A minibinder for a bacterial DUF192 protein

Let's begin with a leucine. It sits on a loop of our target, a bacterial DUF192 domain-containing protein, and the starting binder meets it in two ways, gathering side chains around it and hydrogen bonding to its backbone.

Here is the target: MKHFFVVISFLFIFACQGSHEKKQPSLPPPPSQPTASLATKQGNFVLQLEIANTPEKREQGLMHRTDLGDDKAMLFIWDENVLSSFWMKDTPTALDIIFLNDKKVVTYIAPDNKPLSEDLITPLKPFRYALEVKAGFALKTGLKVGDIIEFSLP

And here is the starting binder, 71 residues long: DDRDEDEEELLEIIKRILRKQGIPIEVHIPPPKRIEFLKIMALYIVQSANNEEEKREIIEAYERLEESEEQ

Computed backbone of the complex, before any changes:
Amino acid sequence: MKHFFVVISFLFIFACQGSHEKKQPSLPPPPSQPTASLATKQGNFVLQLEIANTPEKREQGLMHRTDLGDDKAMLFIWDENVLSSFWMKDTPTALDIIFLNDKKVVTYIAPDNKPLSEDLITPLKPFRYALEVKAGFALKTGLKVGDIIEFSLP
Amino acid sequence: DDRDEDEEELLEIIKRILRKQGIPIEVHIPPPKRIEFLKIMALYIVQSANNEEEKREIIEAYERLEESEEQ
């Protein structure tokens, strides 16, 4: 016996389009994905973030990562301004590394770091944040020292 | 090893001086590159510190490490 309902009613809400009908408090959904955003003369840009906020995660960085999208980055976070070094050891993707102080102001940009290099990258100004992003990002966006990057973190 | 001891001494002096300035360091680079980082931090202190005793302390530790490296 094979009697089916011929149609599943697609209840298009078009008959009930009340986009001007506000009702409820318009609380935005909580952010589920950390992001960074910047505005430059070239436009507005958003990066989806992976967070490195422990010593172990910071040491790991993007080691062995071969599939970093152009809209992806890793945000390194310290509890306070620090001095430290970065390198490209075991890092197969060429990166720009962007250093920010505790006010999220860009203080140094190390562009176009070569894959797998063990040369040290050592900013001479304290930083609280570093952003690792695919090489060419700073050039493409026109990001400069003195610009501010905003973070949306859960 | 004299180099290991001299490296650790320089690291501890750097940590102490920079902590007093409110600027901790994070050291995650292993030897031999760690010595390069420590030498850069020592030069940062010499250029930025106002305390002549601290500058002398750093310079002496830096020089001991360089002598150990030459052995």

Every structure, and every gain, loss or lack of change, is estimated by computation rather than measured.

Our leucine is target L83. A binder loop, including I23 through P30, runs alongside it and on toward target W87, while the binder's second helix lies against L83 and a nearby target loop carrying E118, L120 and T122. Mutations are always in the binder. Each variant is built on, and compared with, the best design so far, which we call the reference.

1. We start with L18->F + I29->V + E36->F + F37->L. In the first helix, L18 grazes target L83, and in the loop, I29 rests on target W87 and L120. In the second helix, E36 meets target L120, and F37 covers target S84, S85 and T122. The variant ranks far lower. It has no reliably modelled position on the target, and with four mutations together we cannot single out a cause.

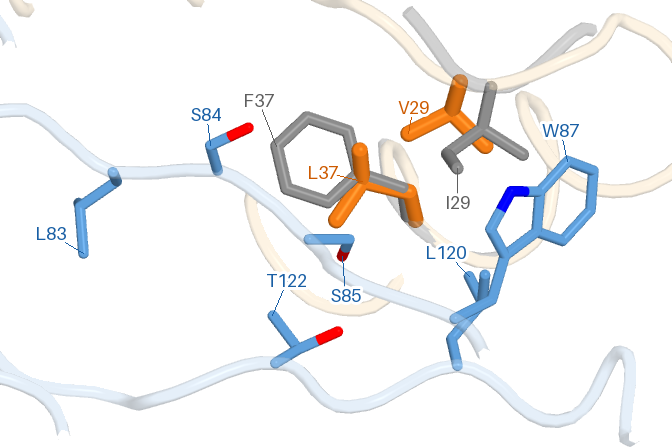
F37->L and I29->V, laid onto the earlier pose near target L83, S85, W87 and L120, with old side chains gray, new ones orange and target residues blue. Here and below, any dashes link polar atoms that lie close in one sampled model; the discussion ignores those that don't recur across predictions.

2. Now take F37->A alone, which removes the ring lying over target S84, S85 and T122. Predicted affinity falls sharply, and no dependable complex emerges. The ring spans two stretches of the target, and a methyl group is probably too small to fill that space.

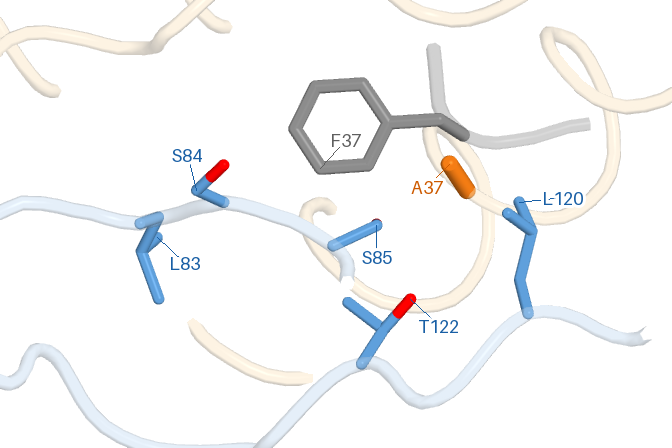
F37->A beside target L83, S84, S85, L120 and T122.

3. I25->S puts a small polar side chain in the binder loop, where isoleucine leans on target L83. This ranks far below the reference, with the binder's placement left uncertain. A likely explanation is the loss of nonpolar cover for the target leucine.

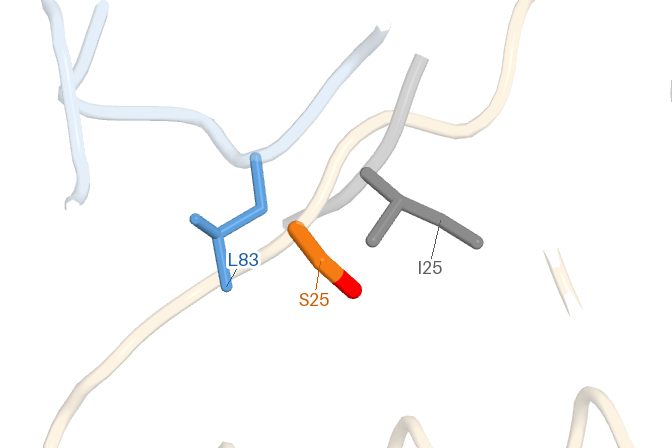
I25->S next to target L83.

4. E26->D shortens a busy loop residue. The glutamate forms a salt bridge with target R58, lies against and hydrogen bonds to target W78, and makes backbone hydrogen bonds with target L83 and S84. The result is a large fall in predicted affinity. There is no trustworthy structure to inspect, but since aspartate keeps the charge, reach may be what is missing.

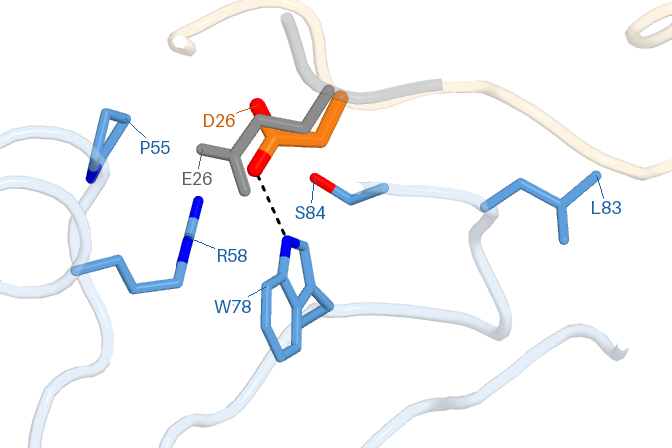
E26->D among target P55, R58, W78, L83 and S84.

5. E26->N offers a neutral amide in place of the acid that engages target R58 and W78. It too ranks far lower, without a settled binding geometry. Asparagine can hydrogen bond, but it is as short as aspartate and uncharged, so it presumably cannot reproduce glutamate's contacts.

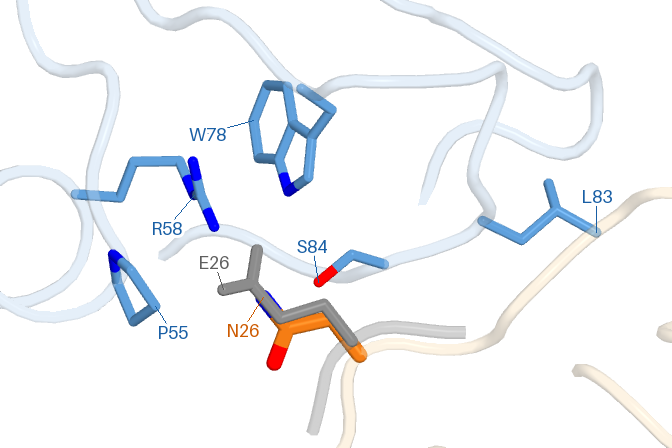
E26->N among target P55, R58, W78, L83 and S84.

6. M41->A trims a methionine in the second helix that presses against target L83. Predicted affinity rises, and this becomes the reference. The alanine only brushes L83, and the binder loop adjusts: H28 now touches target P55 and E59, and I29 reaches target S85. Meanwhile I23 leaves target L83, and H28 loses its hydrogen bond to the target S85 backbone. Perhaps methionine crowds an already well-covered leucine, and a smaller residue lets its neighbours settle.

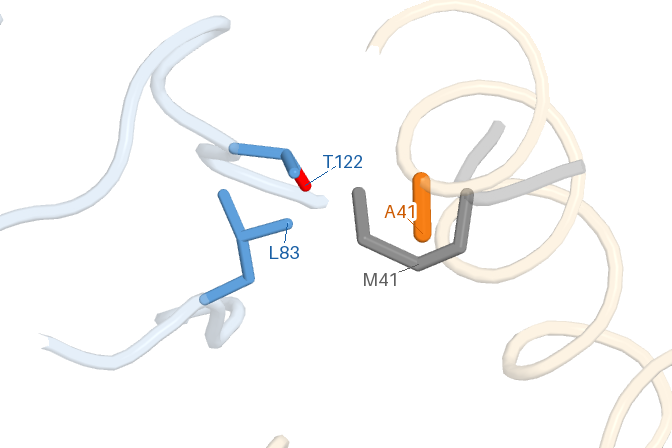
M41->A with target L83 and T122.

7. With A41 carried forward, we return to F37->A. Here the ring contacts target L83 as well as S84, S85 and T122. The variant ranks far lower and cannot be placed with confidence. Whatever the smaller residue at 41 provides, it does not seem to make the ring dispensable.

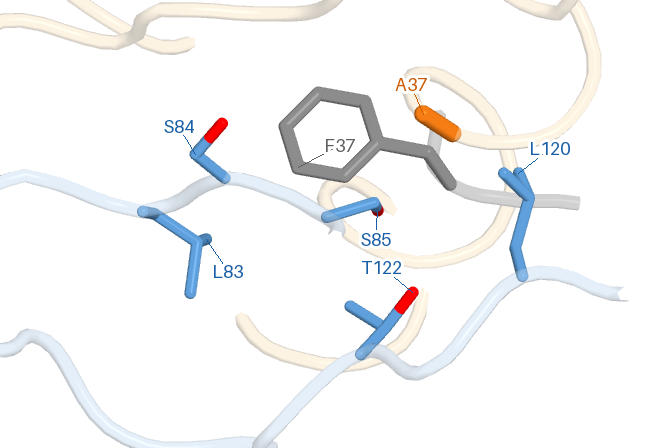
F37->A near target L83, S84, S85, L120 and T122.

8. Y44->S, farther along the second helix, replaces a tyrosine lying against target L83 and P126. Predicted affinity falls steeply, and the model finds no convincing arrangement. Serine retains a hydroxyl, but it probably cannot replace the broad ring surface that suits leucine and proline.

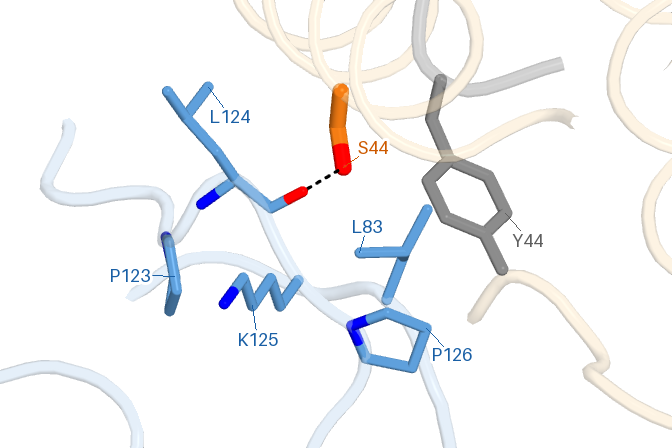
Y44->S facing target L83, P123, L124, K125 and P126.

9. Next comes E26->I + I29->Y + K33->R + F37->M. E26 bonds to target R58 and W78, I29 touches target S85, W87 and L120, and F37 covers target L83 through S85 and T122. K33, in the second helix, lies along target W87 and E118 and hydrogen bonds to the E118 backbone. The combination ranks far lower, leaving no credible contacts to read. Isoleucine cannot form the salt bridge, though any of the other mutations could contribute.

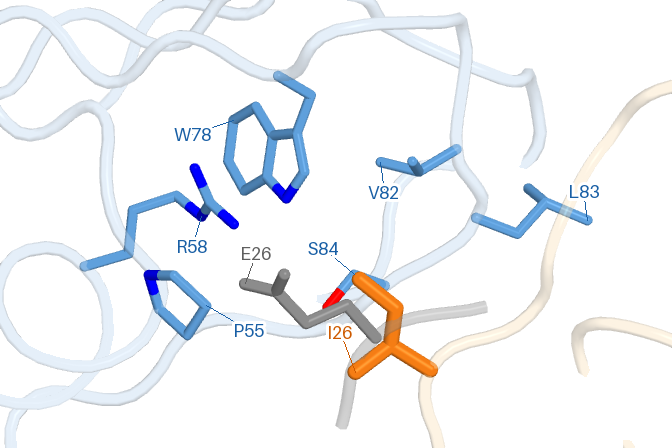
E26->I with target R58, W78, V82, L83 and S84.

10. Consider L18->I + I23->S + E26->K + I40->L. L18 skims target L83, I23 rests on target V82 and P126, E26 pairs with target R58, and I40 in the second helix meets target T122 and L124. We see a large fall in predicted affinity, and the complex is poorly defined. Lysine facing arginine suggests charge repulsion, but this variant does not isolate that effect.

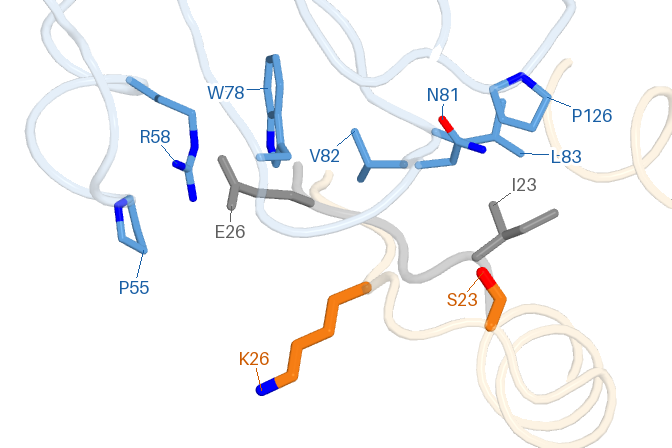
E26->K and I23->S, laid onto the earlier pose near target R58, W78, V82, L83 and P126.

11. R19->D reverses a charge in the first helix, where arginine forms a salt bridge with target E80. The variant ranks higher and takes over as the reference, carrying both D19 and A41. The aspartate has no lasting contact with the target, and binder F37 loses its contact with target T122. These losses do not explain the gain, although exposed salt bridges often contribute little because water competes for both partners.

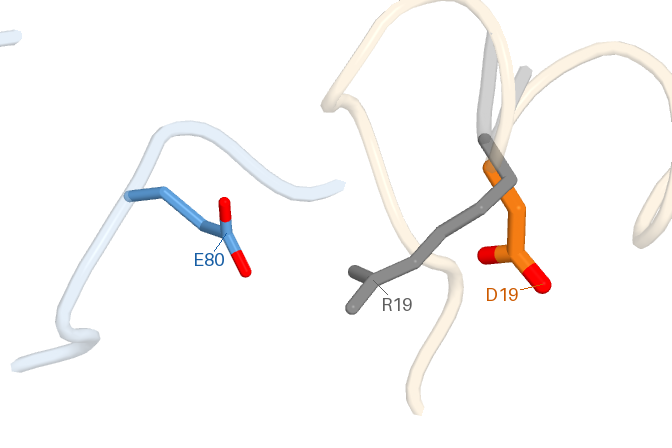
R19->D with target E80.

12. Now we have I23->R + I25->R + E36->K + Y44->Q. I23 sits on target V82 and P126, I25 just reaches target L83, E36 contacts target L120, and Y44 lies over target L83 and P126. This set ranks far below the reference and yields no reliable pose. Trading three largely nonpolar side chains for charged or polar ones plausibly spoils the fit around L83 and P126, but their effects cannot be separated.

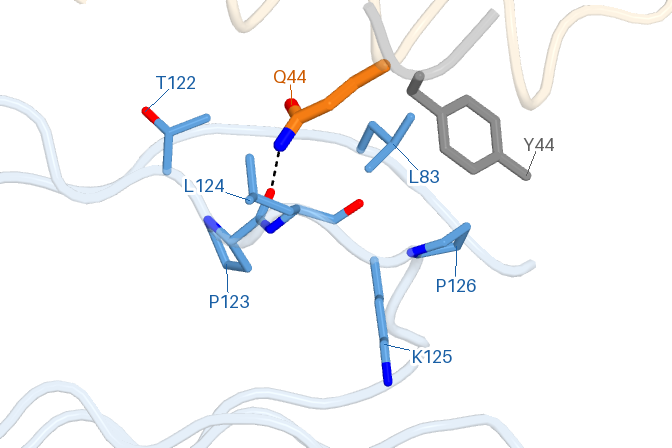
Y44->Q beside target L83 and T122 through P126.

13. Turn to P24->D + I25->L + E36->K + I45->A. In the loop, P24 touches target E80 and V82 and pairs its backbone with that of target L83, while I25 grazes L83. In the second helix, E36 meets target L120, and I45 has no steady partner on the target. Predicted affinity rises, and all four mutations join the reference. D24 makes backbone hydrogen bonds with target N81 as well as L83. L25 and K36 only brush target L83 and L120, respectively, and A45 stays off the interface. Binder I23 gains contact with target N81, and E26 gains packing against target W78 and a hydrogen bond to S84. Binder H28 leaves target P55 and E59, and I29 leaves target S85. Replacing proline frees a backbone NH, which could favor the extended pairing, but the credit belongs to the group.

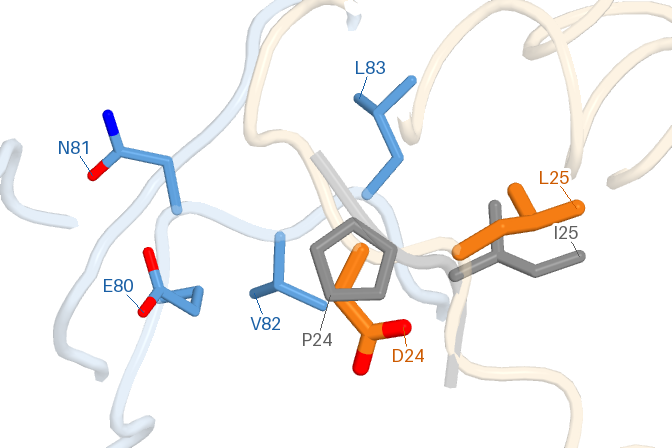
P24->D and I25->L along target E80, N81, V82 and L83.

14. H28->F changes a loop histidine that, in this reference, hydrogen bonds to the backbone of target S85. The variant ranks far lower. Phenylalanine does find contacts, lying against target E59, S85 and W87, but its ring cannot make that hydrogen bond. The added packing apparently fails to compensate for losing a polar partner to the target backbone.

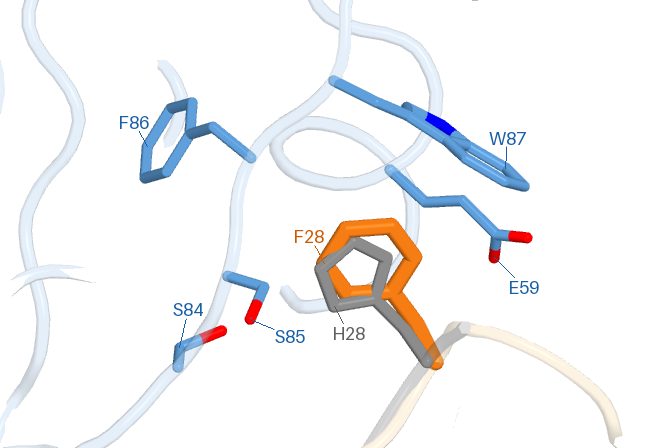
H28->F among target E59, S84, S85, F86 and W87.

15. I29->E introduces an acid where the loop isoleucine nestles against target W87 and L120. Predicted affinity falls a long way. Glutamate holds no steady contact with the target, and neighbouring binder P30 also comes off W87. This nonpolar patch probably offers little to a charged group that prefers water.

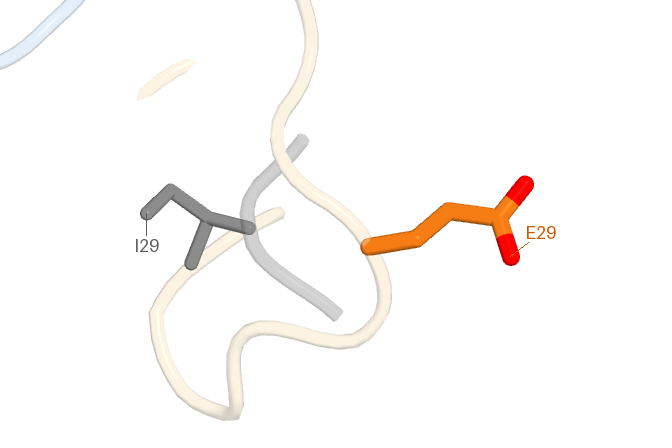
I29->E, with the old binder laid onto the new pose and no target residue near enough to draw.

16. R34->I alters a second-helix arginine that makes no persistent contact with the target. It ranks far lower than the reference. Isoleucine has no steady target contact either, yet the binder loop changes: L25 packs more closely on target L83, H28 loses its bond to target S85, and I29 loses target W87. The effect may be indirect, through the way the helix supports the loop.

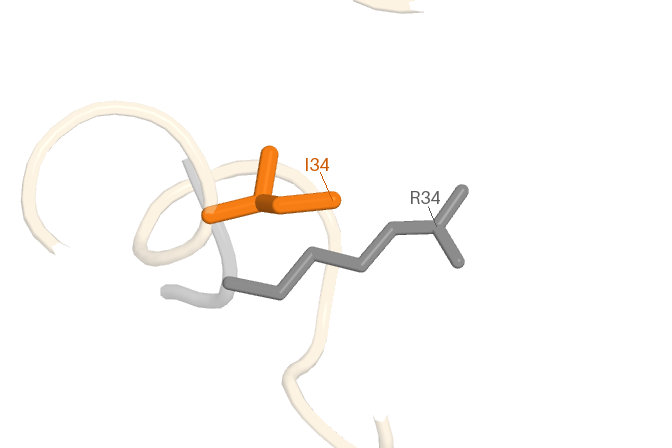
R34->I, with no target residue close enough to appear.

17. K33->E reverses the charge of the lysine lying along target W87 and E118. Here the fall in predicted affinity is large. The glutamate contacts target L120 instead, while binder H28 gains packing and a hydrogen bond with target E59. Lysine's long chain and positive tip likely suit a tryptophan beside an acid, whereas glutamate may be repelled by E118.

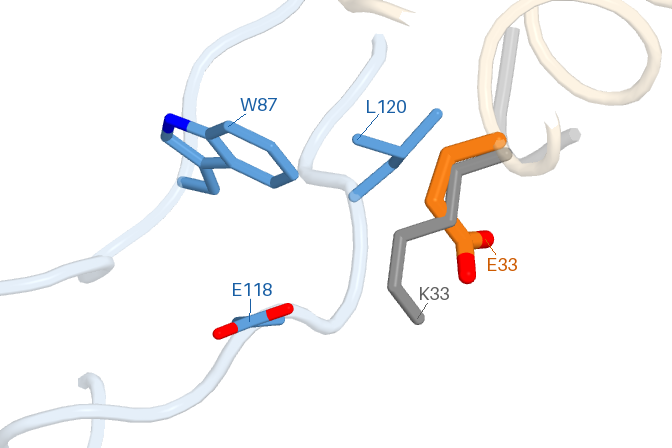
K33->E with target W87, E118 and L120.

18. F37->E places an acid where the reference's ring covers target L83, S84, S85 and T122. The variant ranks far lower, and its position on the target is unresolved. Together with the alanine results, this suggests that the site wants both bulk and nonpolar character.

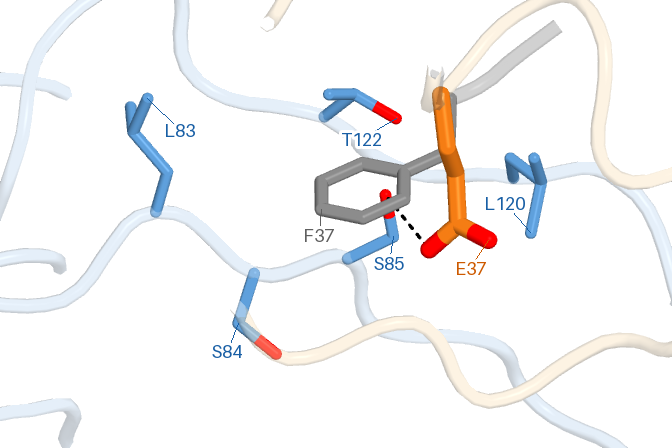
F37->E against target L83, S84, S85, L120 and T122.

19. Y44->D substitutes a short acid for the tyrosine that now touches target L83, K125 and P126. Predicted affinity falls heavily, with no dependable bound structure. As with serine, losing the ring is the likely cost, and the nearby target lysine appears to offer no rescue.

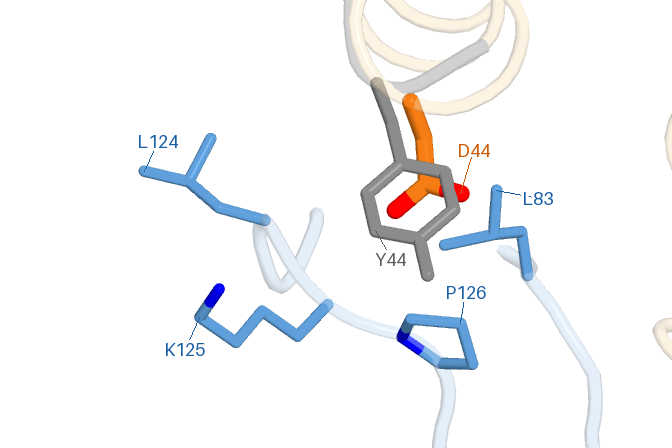
Y44->D near target L83, L124, K125 and P126.

The best design overall is variant 13, which carries R19->D + P24->D + I25->L + E36->K + M41->A + I45->A. It ranks far higher than the start, and its interface is predicted with confidence.

Here is its sequence: DDRDEDEEELLEIIKRILDKQGIDLEVHIPPPKRIKFLKIAALYAVQSANNEEEKREIIEAYERLEESEEQ

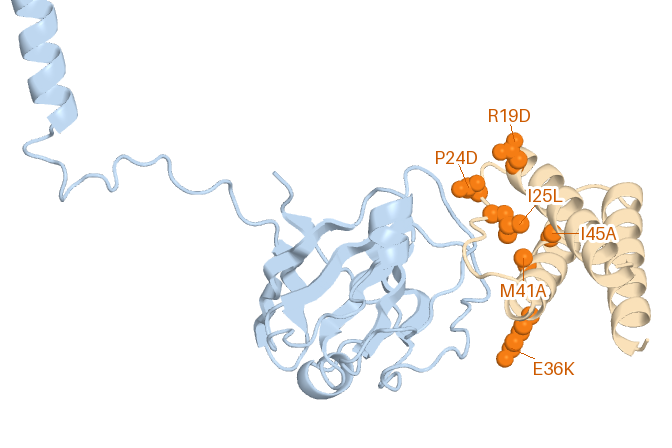
The whole final complex, with the target pale blue, the binder pale orange and side chains that differ from the start as orange spheres.

So what does this target want? The predictions favor a binder loop that pairs its backbone with target N81 and L83 and presents glutamate at 26 to target R58 and W78. Along that loop, they favor isoleucine or leucine at 25, a hydrogen-bonding histidine at 28, and a nonpolar isoleucine at 29 against target W87 and L120. From the second helix, they favor lysine at 33 beside target W87 and E118, and aromatic rings at 37 and 44 around target L83, with a small residue at 41. Binder I23, P30 and I40 add nonpolar contacts, though none is tested alone. Aspartate is preferred to arginine at 19, while aspartate at 24 is supported only as part of a group.

The predictions argue against shortening binder E26, stripping the rings from 37 or 44, putting serine at 25 or phenylalanine at 28, and placing acids at 29, 33, 37 or 44. They also favor keeping arginine over isoleucine at 34, even though neither holds a steady contact with the target.